Designing a minibinder for a Nocardioides NYN domain-containing protein

The target is an NYN domain-containing protein from Nocardioides.

Target sequence: MATRPPRHTHRTHAATINRRRYTTGRRLVVVDIENLIGGAVLHHTEALWARRRLTQVRAVTETDQVVIGTSHIGLIHVGTAWTHQRYVVGSGPDGADLALLEVLAEDLPTKYDEVVLASGDGIFTDAVAALCAAGVRVHVVAVRNRLSRRLRLVASQITLLDQPYDAAAISASA

Starting binder sequence: MSSQEALDEVIELMSEISVKIVKNQGISKKKRKEFDKVRKELESVFFTKDGKFVETEDKELFERLAKKLKKILQ

Co-folded model of the target and the binder:
Amino acid sequence: MATRPPRHTHRTHAATINRRRYTTGRRLVVVDIENLIGGAVLHHTEALWARRRLTQVRAVTETDQVVIGTSHIGLIHVGTAWTHQRYVVGSGPDGADLALLEVLAEDLPTKYDEVVLASGDGIFTDAVAALCAAGVRVHVVAVRNRLSRRLRLVASQITLLDQPYDAAAISASA
Amino acid sequence: MSSQEALDEVIELMSEISVKIVKNQGISKKKRKEFDKVRKELESVFFTKDGKFVETEDKELFERLAKKLKKILQ
């Protein structure tokens, strides 16, 4: 068993510096807004509700980078209600989910310590597991009755929204 | 009326048409194509190719699009 020579003079300091940079606390918030509201965004107020709820539970803050996925039918509502964000639009049969999966496949581990996924959809399970394996904490924020069991099992942290959006209940059961 | 007021009207009309389309309520295939053209025009004005929202204050555009959307609802 060889004794190591002087341990305070070499690349150890550079590696330590890189490790501290990796833990800077930057967050990416990835929003599957259709999962949060339970369908395509058909009204401006639905997008406002989603923004308000995520802000209330601190799933999104002013310093976060935000990506919002939506279908074409909802894009204008989302963009005008929740401005100054990155929007990805799904096309084809699986809509916004595929676009958001592409975002989750980006080189996020080199940029972010934490990813907040605002969705309970189980389609994201493998992507979340891969991010966690790469050292990224994944905080899942979802409406209670829309959180898949598979996604719950792989998330680093879970926040449940107890009141789903319900236009009929909010607008006096119209 | 201001550009913001004109945009608010466009958004409300698009919401009304979107609800009817989703519920299959009285929007013909031809009218759905017309709605899609308005939607794509708004998307091209408000969003860059990389998905960022650009604030736009084109009152005349919004007024013209609102007129098209009203015809779709007739």

All structures and outcomes here are computed predictions, and none has been tested experimentally.

Round 1. Is the R39D+D50E variant predicted to bind more strongly than the starting design? Result: No, it appears to bind far more weakly. Binder Arg39, in the second helix, lies against target His72 and hydrogen-bonds to it, while binder Asp50 only grazes target Arg86. The variant cannot be placed reliably. Trading a long, positive side chain for a short, negative one may cost the His72 contact, but the mutations are not separated. The starting design remains the incumbent.

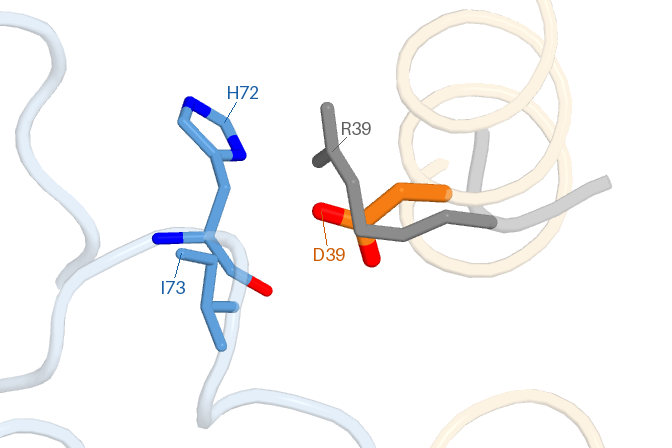
R39D near target His72 and Ile73, with the old side chain gray, the new one orange and target residues blue. Each close-up shows one of several predicted models, with close polar atoms joined by dashes; the discussion ignores those that don't recur across predictions.

Round 2. Is F47E+K52P predicted to bind worse than the incumbent? Result: Yes, far worse. Binder Phe47 reaches from a loop to target Leu75, Gly79 and Tyr87, and binder Lys52, in a strand, brushes target Gln85. No dependable binding arrangement emerges for the variant. Glutamate may suit that largely nonpolar patch poorly, and proline may distort the strand. Neither is kept.

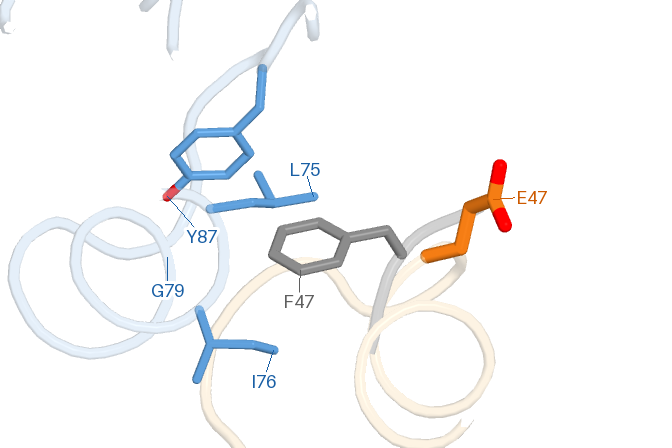
F47E overlaid on the earlier design's pose, with target Leu75, Ile76, Gly79 and Tyr87.

Round 3. If I11T were adopted, would it be worth keeping for binding? Result: No, predicted binding declines. Binder Ile11, in the first helix, rests against target Thr80. With threonine, the binder's placement becomes uncertain. The smaller, more polar side chain probably covers this surface less well.

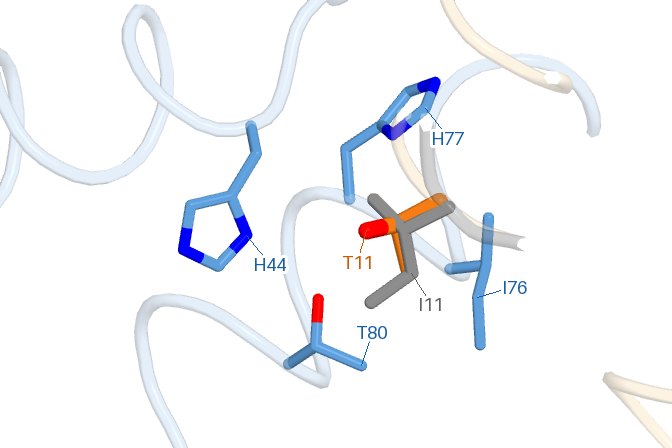
I11T with target His44, Ile76, His77 and Thr80.

Round 4. Is predicted binding gained or reduced with R39K+L42R? Result: Greatly reduced. Lysine keeps the charge of binder Arg39 but lacks its flat guanidinium group, which may matter beside target His72. Binder Leu42, in the same helix, has no consistent target contact, though a charge there could disturb nonpolar packing. Without a trustworthy model of the complex, either cause is conjecture. The incumbent stays.

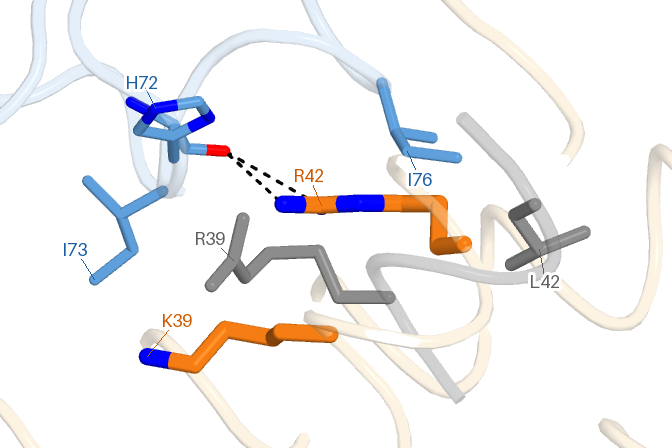
R39K+L42R with target His72, Ile73 and Ile76.

Round 5. If L42F+E55F were the only difference from the incumbent, would binding remain the same? Result: No, it is predicted to fall sharply. Binder Glu55 sits in a loop against target His84, while binder Leu42 has no steady partner on the target. The new rings may be too bulky, but the variant's position is too uncertain for contacts to explain the loss. Both mutations are dropped.

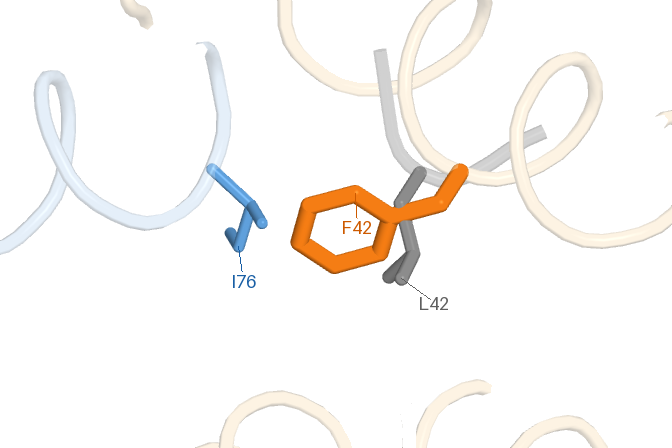
Binder mutation L42F beside target Ile76.

Round 6. Is the S18D variant predicted to bind more strongly? Result: Yes, it appears to. Binder Ser18, in the first helix, touches target Ile73, whereas Asp18 hydrogen-bonds to target His77. A carboxylate is a good acceptor for a histidine NH, which plausibly explains the gain. Elsewhere, binder Phe53 exchanges contact with target Tyr87 for target His84. S18D is carried forward.

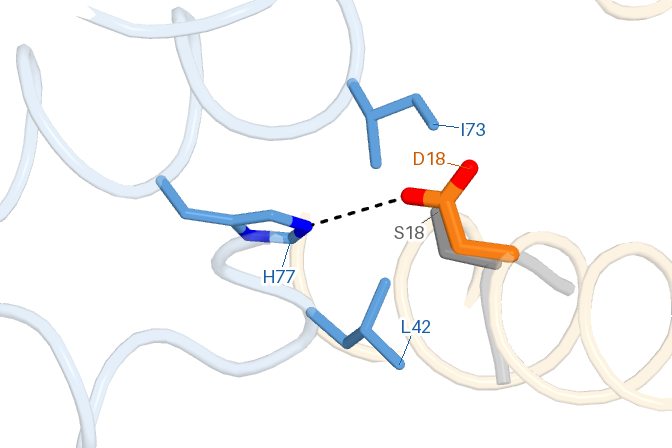
S18D with target Leu42, Ile73 and His77.

Round 7. Is D18W expected to bind worse than the incumbent? Result: Yes, much worse. The mutation removes the carboxylate through which binder Asp18 can bond to target His77, and the variant finds no convincing fit. Since small serine allows a defined complex, tryptophan's bulk probably adds to the damage. Asp18 stays.

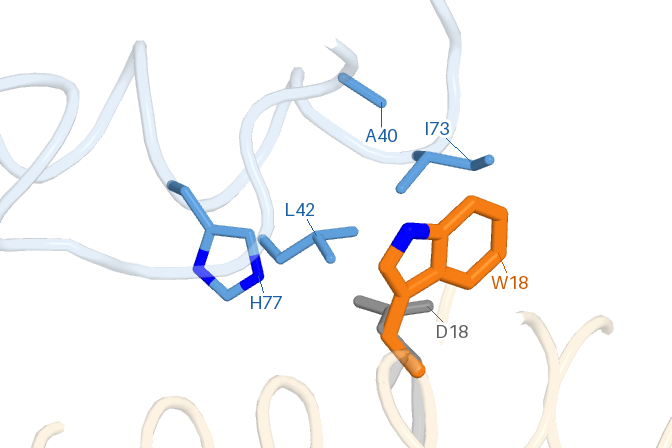
D18W overlaid on the earlier design's pose, with target Ala40, Leu42, Ile73 and His77.

Round 8. Would K52Y be worth keeping for binding? Result: Yes, predicted binding improves greatly. Binder Lys52 hardly reaches target Gln85, but Tyr52 lies against target Arg86. An aromatic ring offers arginine a broad surface, and removing lysine may also ease repulsion between positive charges. Binder Asp18 additionally meets target Leu42. The incumbent now carries S18D+K52Y.

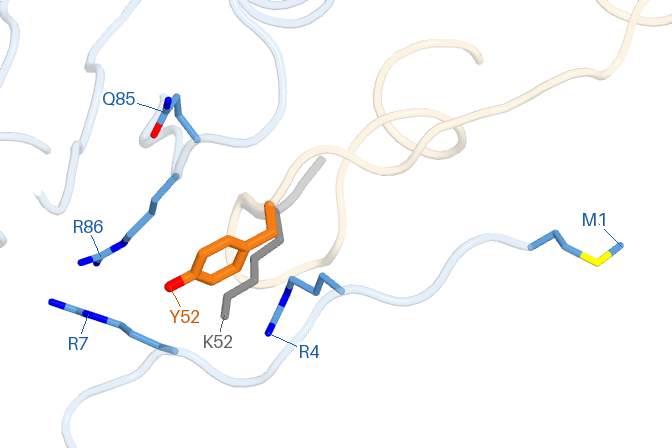
K52Y with target Gln85 and Arg86, along with target Met1, Arg4 and Arg7.

Round 9. Is predicted binding gained or reduced with F53Y? Result: Neither; it is about unchanged. Binder Phe53, in the strand, covers target Gly79, Thr80, Thr83 and His84. Tyr53 keeps these contacts except Thr80 and forms a backbone hydrogen bond with target Gln85. The shared ring seems to do the work, with no net benefit from the hydroxyl. Phe53 is retained.

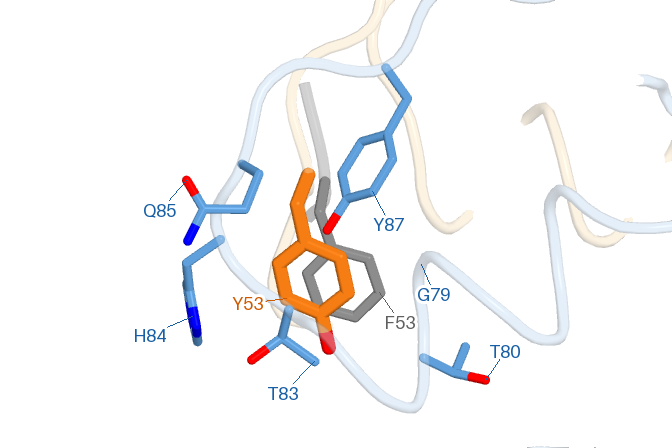
F53Y with target Gly79, Thr80, Thr83, His84, Gln85 and Tyr87.

Round 10. If D18S+Y52I were the only difference from the incumbent, would binding remain the same? Result: No, computed binding drops steeply. Binder Ser18 returns to target Ile73, giving up aspartate's bond to target His77 and contact with target Leu42. Binder Ile52 still touches target Arg86, but may be a poor substitute for a flat ring. Binder Ile11, Glu43 and Phe46 also lose target His44, Ile76 and Thr80, respectively. Both mutations may contribute, and neither is kept.

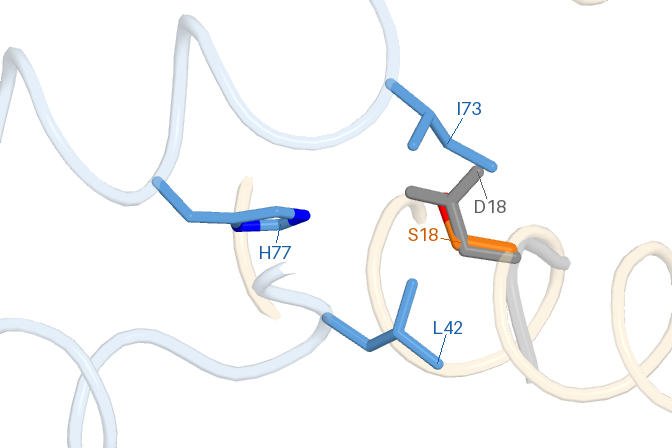
D18S, from D18S+Y52I, with target Leu42, Ile73 and His77.

Round 11. Is the D18S+E55L variant predicted to bind more strongly? Result: No, it appears comparable. Binder Ser18 again lacks the bond to target His77. Binder Glu55 hydrogen-bonds to target His84, whereas Leu55 settles against target Thr80 and Thr83. Among other shifts, binder Tyr52 gains target Gln85 and binder Glu43 loses its hydrogen bond to target His72. Given round 6, leucine may be offsetting the cost of serine. The incumbent is unchanged.

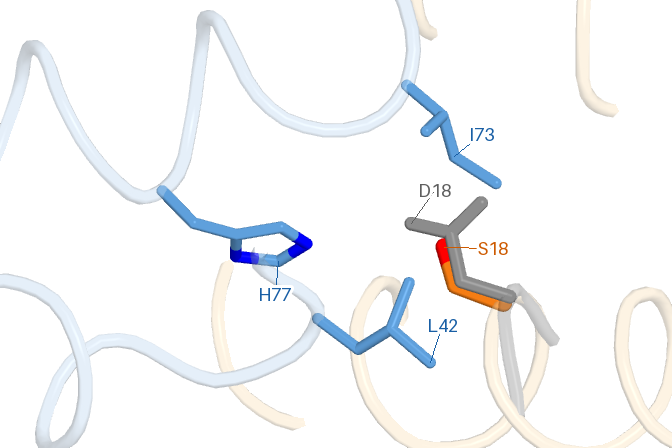
D18S, from D18S+E55L, with target Leu42, Ile73 and His77.

Round 12. Is F47L+E55L predicted to bind worse than the incumbent? Result: No, it is predicted to bind better. Binder Leu55 again trades glutamate's hold on target His84 for target Thr80 and Thr83, whose methyl groups suit a nonpolar neighbor. Binder Leu47 only skims target Leu75, Tyr87 and Val89, a looser fit than Phe47 makes. Meanwhile, binder Phe53 gains target Leu75 and Ile76 while releasing Thr83, and binder Tyr52 gains target Gln85. This repacking may explain the improvement, though neither mutation is tested alone. Both join the incumbent.

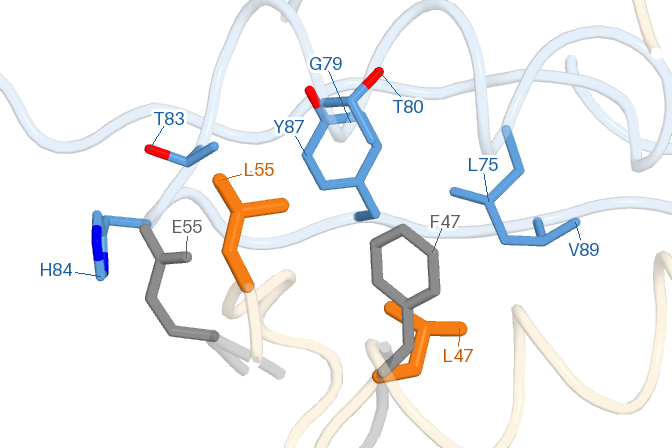
F47L+E55L with target Leu75, Gly79, Thr80, Thr83, His84, Tyr87 and Val89.

Round 13. If L42F+E43R were adopted, would it be worth keeping? Result: No, modelled binding declines. Binder Leu42 now touches target Ile76, and Phe42 adds no new partner. Binder Glu43, in the second helix, hydrogen-bonds to target His72, whereas Arg43 leaves that histidine and lies along target Leu75 and Val89. Binder Arg39 also loses its bond to the backbone of target Ile73. The missing hydrogen bonds are a plausible cause, though the ring's bulk could contribute. Both mutations are discarded.

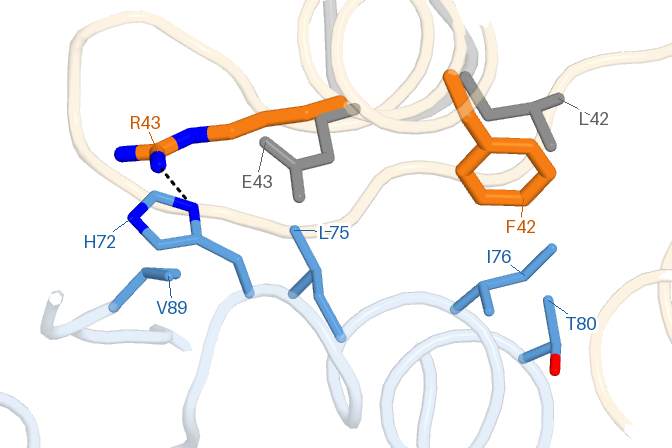
L42F+E43R with target His72, Leu75, Ile76, Thr80 and Val89.

Round 14. Is predicted binding gained or reduced with S15A+L55I? Result: Neither; it stays about level. Binder Ser15, in the first helix, hydrogen-bonds to the backbone of target Leu42. Ala15 lacks the hydroxyl but touches target His43, to which binder Glu12 gains a hydrogen bond, perhaps in compensation. Binder Ile55 meets target Thr80 and Thr83 as leucine does. The incumbent stands.

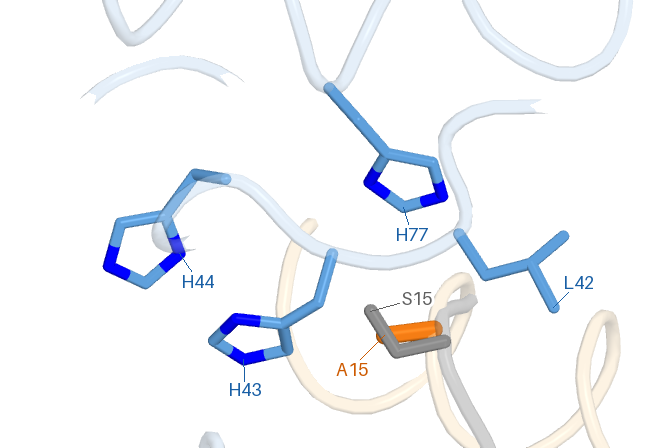
S15A with target Leu42, His43, His44 and His77.

Round 15. If E43L+L55Y were the only difference from the incumbent, would binding remain the same? Result: No, it is expected to decrease. Binder Leu43 contacts target Leu75 and Ile76 but cannot make glutamate's hydrogen bond to target His72. Binder Tyr55 leaves target Thr80 and Thr83 and merely brushes target His84. Binder Ile11 shifts from target His44 and Thr80 to Ile76, and binder Arg39 loses its bond to the target's Ile73 backbone. Either mutation could be responsible, and neither is kept.

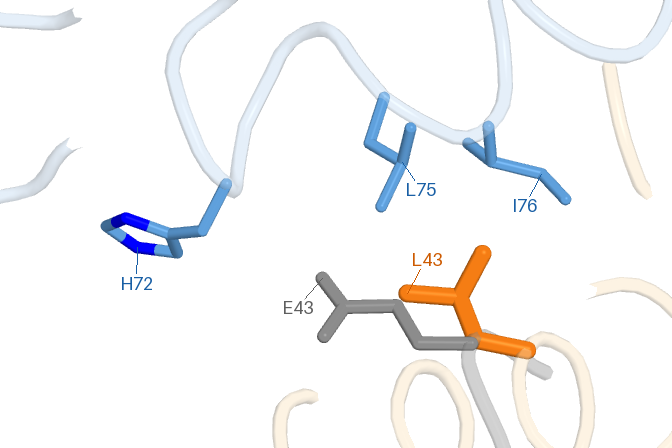
E43L with target His72, Leu75 and Ile76.

The best design is the incumbent from round 12, S18D+F47L+K52Y+E55L, which is predicted to bind far better than the starting design.

Final binder sequence: MSSQEALDEVIELMSEIDVKIVKNQGISKKKRKEFDKVRKELESVFLTKDGYFVLTEDKELFERLAKKLKKILQ

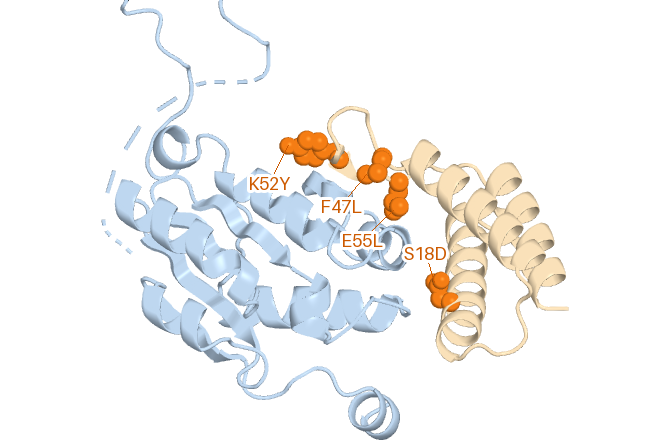
The final complex, with the target pale blue, the binder pale orange and side chains that differ from the start as orange spheres.

Along the binder's strand and the loop after it, the predictions favor backbone pairing supported by aromatic and nonpolar side chains. Binder Gly51 pairs with target Tyr87, and binder Phe53 with target His84 and Gln85. Tyrosine at binder position 52, against target Arg86, gives the largest predicted gain from a single mutation. Position 53 accepts phenylalanine or tyrosine, and position 55 appears suited to leucine or isoleucine against target Thr80 and Thr83. Leucine serves at position 47, at least alongside Leu55.

On the binder's helices, the predictions favor nonpolar Ile11 against target Thr80, and Asp18 as a hydrogen-bond partner for target His77. The best design also keeps binder Val19 and Val22 against target Leu42, binder Met14 and Leu42 against target Ile76, and binder Arg39 and Glu43 around target His72. The hydrogen bond from binder Ser15 appears replaceable.

The predictions argue directly against threonine at binder position 11 and tryptophan at 18. With less certainty, because the mutations come in pairs, they also discourage replacing Arg39 or Glu43, arginine or phenylalanine at 42, glutamate at 47, proline or isoleucine at 52, and aromatic rings at 55.